# Side-chain swaps in a minibinder against a Streptomyces peptidoglycan-binding domain protein

The target is a peptidoglycan-binding domain-containing protein from Streptomyces.

Target sequence: MTRARLAAAGMGAAVVATLTVSASPASASASWGYVRGVGAEFRNDWAAEGTVSASSYARSNVACFWQYILWAEGADELGAGSDTGVYDKSDIDGIFGANTTHATKNLQARWGLDDDGLVGPNTFSKADDNLVLYSGNTSNVNSEVIFHYEGDAHSFYVRRAPTSGNYGWYEGQTLYHASYNTRTCS

Starting binder sequence: EEELIARINARLGDRGATVRVIGFELEEHEGVTFLRARVVKDDGSEESKVIPVVTLGDPDVSEDFGSTLAELIESSDDPEAVYDRIVAVVVSAL

Predicted structure:
Amino acid sequence: MTRARLAAAGMGAAVVATLTVSASPASASASWGYVRGVGAEFRNDWAAEGTVSASSYARSNVACFWQYILWAEGADELGAGSDTGVYDKSDIDGIFGANTTHATKNLQARWGLDDDGLVGPNTFSKADDNLVLYSGNTSNVNSEVIFHYEGDAHSFYVRRAPTSGNYGWYEGQTLYHASYNTRTCS
Amino acid sequence: EEELIARINARLGDRGATVRVIGFELEEHEGVTFLRARVVKDDGSEESKVIPVVTLGDPDVSEDFGSTLAELIESSDDPEAVYDRIVAVVVSAL
């Protein structure tokens, strides 16, 4: 009975444990293919992002986007006591490896988060608090919005595309798109 | 610049927009070149709208933008899209 009800979600409901019904909001942007948000309250735009790590989306522009955040925050890239390195531009390659994992854990600890080295919704939601509106109208989904990401060490410009809400960022005169499924960052 | 302003204002007028561009300026911040458009609204108030220039062109082609907006337009595979994006920026931030 109870179990049948779970399974009964019928045709459209079978369902159960399954199911696209239980496809979590935490993976909505990953299914979309880009870091994405359309909120007037932009410091909550990344709450539905996927998890980026050495074992998921490890070679992607979203990994590269996160590496830019590590650089902007001046995260420690190797363990304390054995390394004095701070994440810098030469570490950014769109490949979420051991260095990126280490720097992520250190930044998560700085932010009071679980320092698991997995960039999921909680970590992305902490990062979006550092967006500062530069240009555009966040209450209009058809407005291009330009943010300034203001990290502890550096800053860079971030774009939210009109209509789609796809996020990207600028390196000099190049616009990169924060794609889960491609890697064009170098 | 005056010819470019006239072309943009003609497009704004064709769309029934109630704003006019009165000037453009290029600014560079942290390696990114921005177009600042000064606009006046029909109530007489003025404001500025800013857009990264690389976003005005084809992102795959216009990465090496010259020192003027005219050079961006001349090098673009689709100059009409550049004009449309400028117009969209001027209108959408209102």

All structures and outcomes described here are computed predictions, and none has been measured.

## T55W

Binder Thr55 sits in a loop, where it rests against target Arg159 and hydrogen-bonds to Tyr170. The tryptophan candidate underperforms the starting design in silico. Trp55 finds no stable partner, and the backbone hydrogen bonds from binder Gly31 and Thr33 to target Gln173 disappear. Losing the hydroxyl that engages Tyr170 is a likely cause.

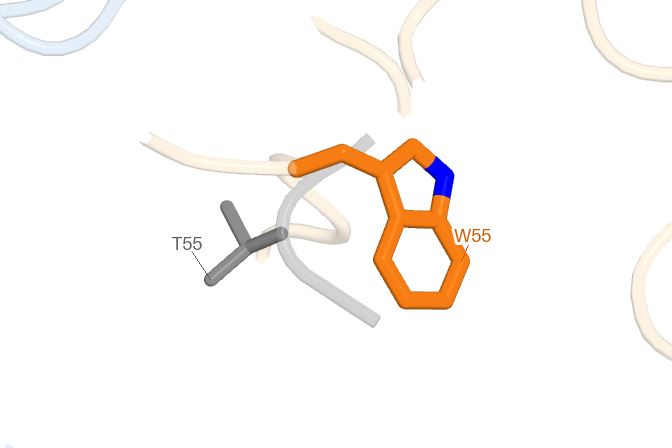
T55W, with the old binder overlaid on the new pose and no target residue near enough to draw; close-ups show the old side chain in gray, the new in orange and target residues in blue. These views use one predicted model apiece and draw its polar contacts as dashes; the text goes by what most predictions agree on, which may be fewer bonds.

## E63A

Glu63, in a binder loop, only grazes target Gln173 and Thr174. With alanine here, the candidate performs on a par with the parent in silico. Ala63 makes no lasting contact, which suggests that the glutamate contributes little. The parent keeps Glu63.

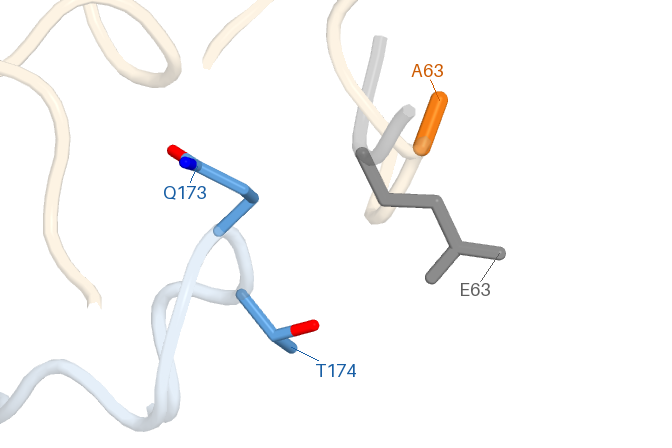
E63A beside target Gln173 and Thr174.

## S92E

In the binder's third helix, Ser92 lies against target Ser143 and hydrogen-bonds through its backbone to Asn140. The swap to glutamate is expected to reduce affinity. Glu92 keeps the Ser143 contact and adds a hydrogen bond to it, while binder Val32 reaches target Tyr157. However, the Asn140 bond is lost, as is the backbone bond from binder Thr33 to target Gln173. The longer side chain may fit poorly against this target loop.

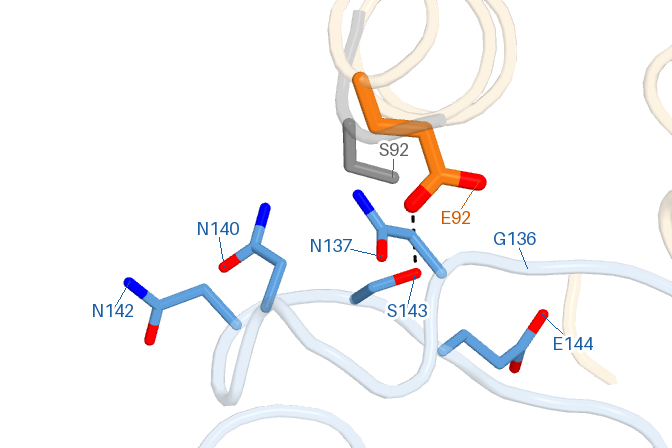
S92E with target Asn140, Ser143 and neighboring loop residues.

## I51D

Ile51, on the binder's third strand, brushes target Glu144. Aspartate leaves the predicted affinity essentially unchanged, and the swap is not kept. Asp51 places a negative charge near Glu144, binder Val32 leaves target Tyr170, and binder Ser92 loses Asn140 and Ser143. These changes look unfavorable, so the contacts do not explain the neutral result.

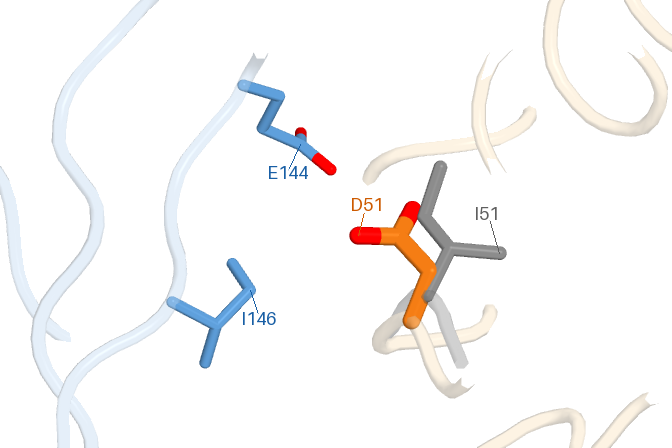
I51D near target Glu144 and Ile146.

## V54Q

The binder's loop residue Val54 nestles against target Tyr170 and Gln173. In silico, the glutamine candidate underperforms the parent. Gln54 keeps both contacts and bonds to the Gln173 backbone. Binder Val32 also gains target Tyr157, and binder Thr55 bonds to target Glu144. Against this, binder Glu30 loses its hydrogen bond to target Ser155, and the Gly31 and Thr33 backbones release Gln173. A long polar side chain seems to fit less well than compact valine, disturbing bonds elsewhere.

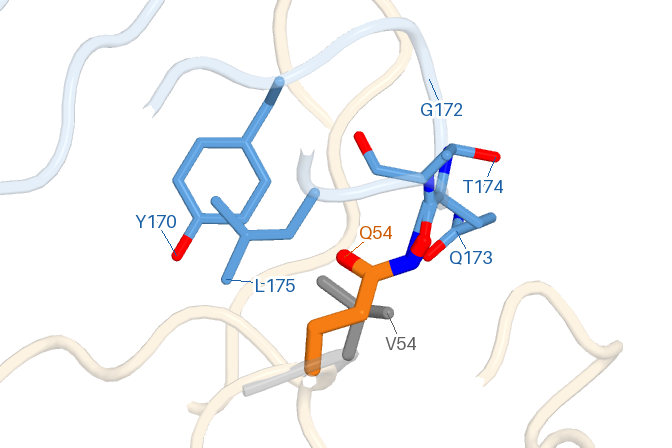
V54Q with target Tyr170, Gln173 and their neighbors.

## G31R

Gly31, in the loop between the binder's first two strands, makes a backbone hydrogen bond to target Gln173. The arginine candidate matches the parent in silico and is not carried forward. Arg31 forms a salt bridge with target Glu171, and binder Val32 picks up target Tyr157. But the arginine also approaches the like charge of target Lys89, and the backbone bond is gone. Gains and losses plausibly cancel.

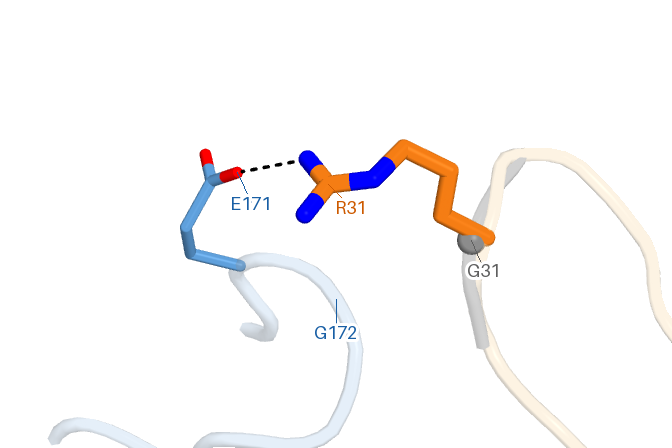
G31R beside target Glu171 and Gly172.

## E30K

Binder Glu30, in the same loop, hydrogen-bonds to target His148 and Ser155 and lies against both, as well as Tyr157. Lysine is expected to reduce affinity sharply. The candidate has no reliably predicted binding arrangement, so its contacts cannot be read. A carboxylate can accept hydrogen bonds from histidine and serine, whereas lysine's ammonium group can only donate, which probably makes it a poor match for this site.

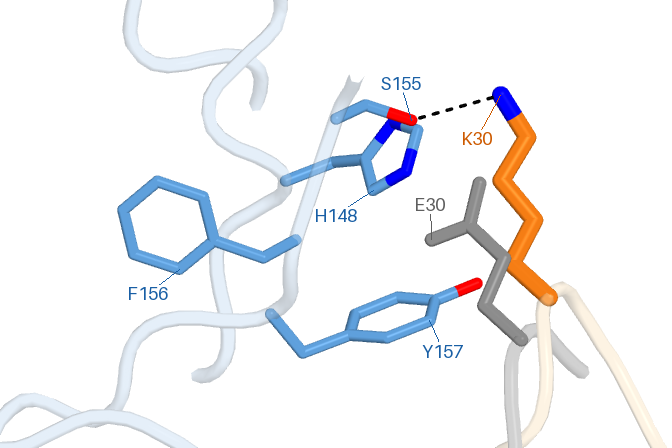
E30K with target His148, Ser155, Phe156 and Tyr157.

## V50H

Val50, on the binder's third strand, leans on target Tyr134 and forms a backbone hydrogen bond with Ser135. The histidine candidate outperforms the parent in silico and takes its place. His50 preserves both interactions, while binder Val32 gains target Tyr157 and binder Ala93 settles against target Gly136. The flat imidazole may suit the tyrosine ring better than a branched aliphatic group, letting the wider interface seat more closely.

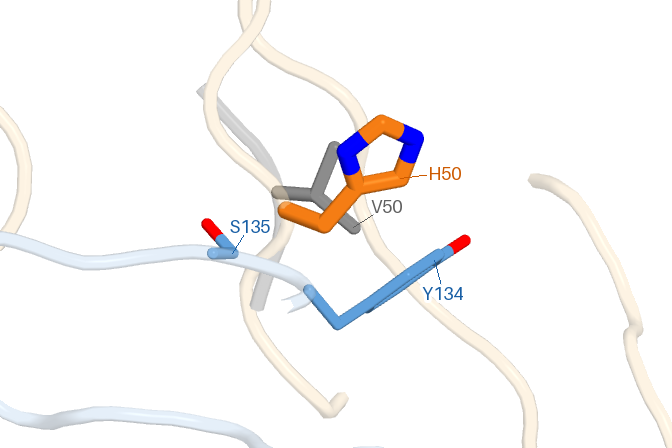
V50H against target Tyr134 and Ser135.

## L72F

Leu72, in the binder's second helix, has no consistent contact with the target. Phenylalanine makes no appreciable difference in silico relative to the new parent. Phe72 is equally uninvolved in the interface, and the parent retains leucine.

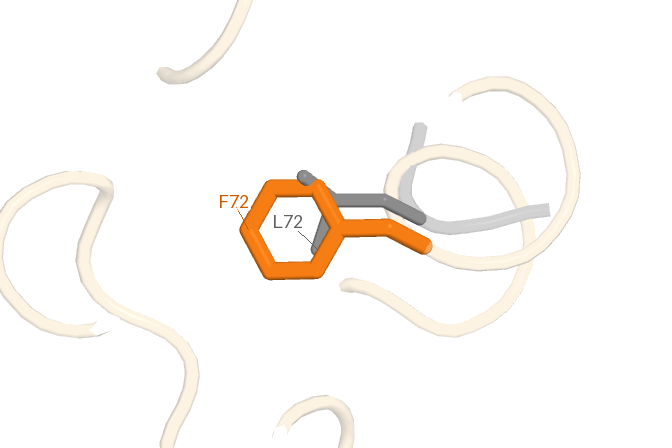
L72F, with no target residue close enough to draw.

## S92H

This swap returns to binder Ser92, with its backbone bond to target Asn140 and its contact with Ser143. The histidine candidate underperforms by a wide margin in silico. Its placement on the target is too uncertain to interpret. Since glutamate and histidine differ in charge but are both larger than serine, limited room is the simplest inference.

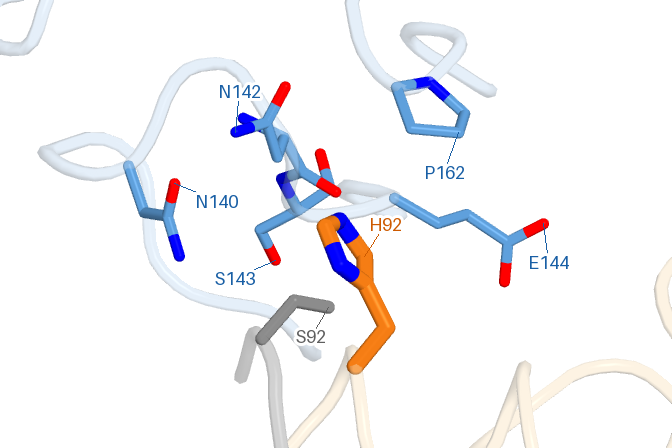
S92H overlaid on the parent's pose, with target Asn140, Ser143 and nearby residues.

## H50I

The parent's His50 contacts target Tyr134 and holds the backbone bond to Ser135. Replacing it with isoleucine is expected to reduce affinity. Ile50 keeps these interactions and also presses on Ser135, but binder Thr33 loses its backbone bond to target Gln173. Both valine and isoleucine trail histidine, which suggests that a ring serves better here than a beta-branched hydrophobic side chain.

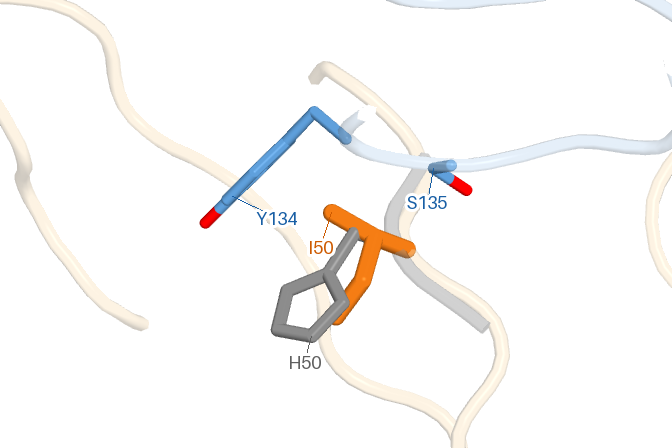
H50I against target Tyr134 and Ser135.

## V54A

Binder Val54 still touches target Tyr170 and Gln173 in the parent. Trimming it to alanine gives a candidate that underperforms in silico. Ala54 contacts Tyr170, Thr174 and Leu175 instead. Hydrogen bonds are lost from binder Glu30 to target Ser155, from the Thr33 backbone to Gln173, and from the His50 backbone to Ser135. Valine may act as a spacer of suitable size, with both shorter and longer side chains shifting the fit.

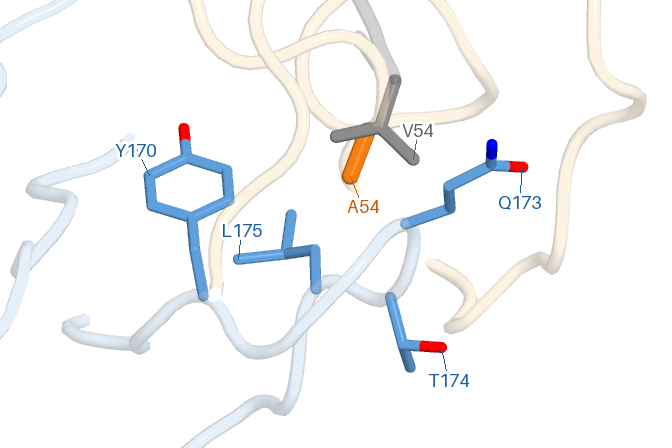
V54A with target Tyr170, Gln173, Thr174 and Leu175.

## K49L

Lys49, on the binder's third strand, makes only glancing contact with target Ser135. Leucine is expected to enhance affinity substantially, and this candidate becomes the parent, carrying K49L/V50H. Leu49 touches Ser135 just as lightly, so direct contacts do not account for the gain. Leucine might stabilize the strand that presents binder His50 and Pro52, but that is conjecture.

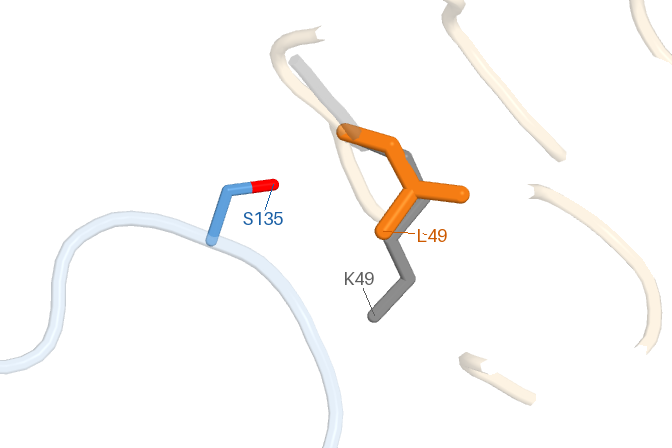
K49L beside target Ser135.

## T55V

In the current parent, binder Thr55 hydrogen-bonds to target Tyr170. The valine candidate underperforms in silico. Val55 has no persistent target contact. Valine has nearly the shape of threonine, with a methyl in place of the hydroxyl, so this result and the tryptophan result both point to the hydrogen bond as the useful feature.

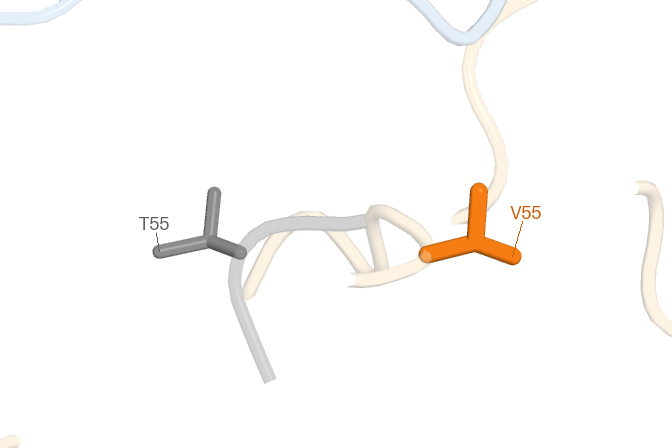
T55V, with the old binder overlaid on the new pose and no target residue within drawing range.

## V54D

Binder Val54 now rests on target Tyr170 alone. A large reduction in affinity is expected from the swap to aspartate. The binder adopts a different pose, in which Asp54 contacts and hydrogen-bonds to target Tyr157. A carboxylate is probably costly to bury against Tyr170. Together with glutamine and alanine, this suggests that the site needs both nonpolar character and about the bulk of valine.

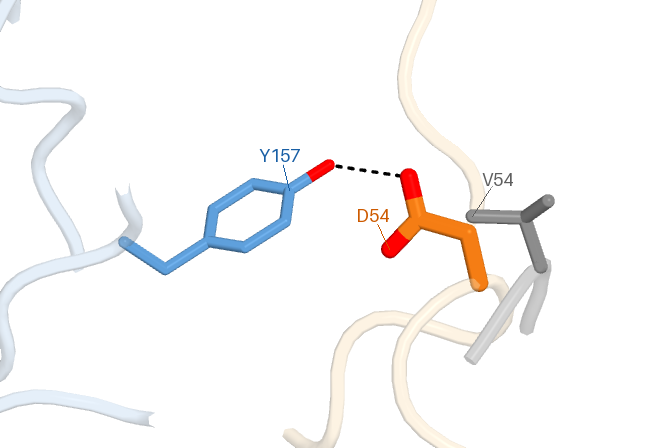
V54D with target Tyr157, the old binder overlaid on the new pose.

## A93Q

Ala93, near the end of the binder's third helix, sits against target Gly136. With glutamine, the candidate underperforms the parent in silico. Gln93 keeps that contact and adds a hydrogen bond to the backbone of target Glu144, so the contacts alone do not explain the decline. The cost of fixing a long, flexible side chain in place may outweigh the new bond.

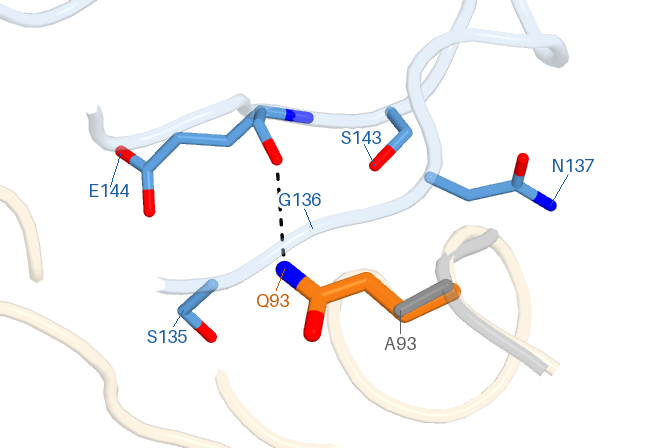
A93Q with target Gly136, Glu144 and surrounding residues.

## The final design

The best design carries K49L/V50H. It far outperforms the starting binder in silico, and its interface is predicted with confidence.

Final binder sequence: EEELIARINARLGDRGATVRVIGFELEEHEGVTFLRARVVKDDGSEESLHIPVVTLGDPDVSEDFGSTLAELIESSDDPEAVYDRIVAVVVSAL

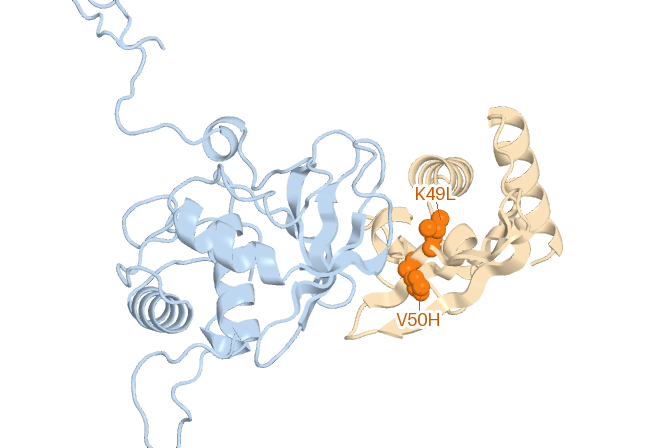
The final complex, with the target in pale blue, the binder in pale orange and the changed side chains, Leu49 and His50, as orange spheres.

## What this target wants from a binder

The predictions favor a binder that covers the target's exposed tyrosines with nonpolar or ring-shaped side chains. Binder Phe34 and His50 meet target Tyr134; binder His29, Val32 and Phe34 meet Tyr157; and binder Val32, Pro52 and Val54 meet Tyr170, with Pro52 also touching Ile146. Of the residues tried, histidine does best at binder position 50 and valine at 54. Leucine is strongly favored over lysine at 49, although it hardly contacts the target.

Polar interactions appear to hold this surface in register. The predictions favor glutamate at binder position 30 for target His148 and Ser155, and threonine's hydroxyl at 55 for Tyr170. Backbone hydrogen bonds link binder Thr33 to target Gln173, His50 to Ser135, and Ser92 to Asn140. The Thr33 bond is missing in several underperforming candidates and looks worth protecting. Small residues are preferred at binder positions 92 and 93, beside the target's Gly136 to Ser143 loop.

The predictions argue most strongly against lysine at binder position 30, aspartate at 54 and histidine at 92. They also disfavor resizing Val54 or removing the Thr55 hydroxyl, while the swaps tried at 31, 51, 63 and 72 change little. An added hydrogen bond is not enough by itself: Glu92, Gln54 and Gln93 each make one, and each is expected to reduce affinity.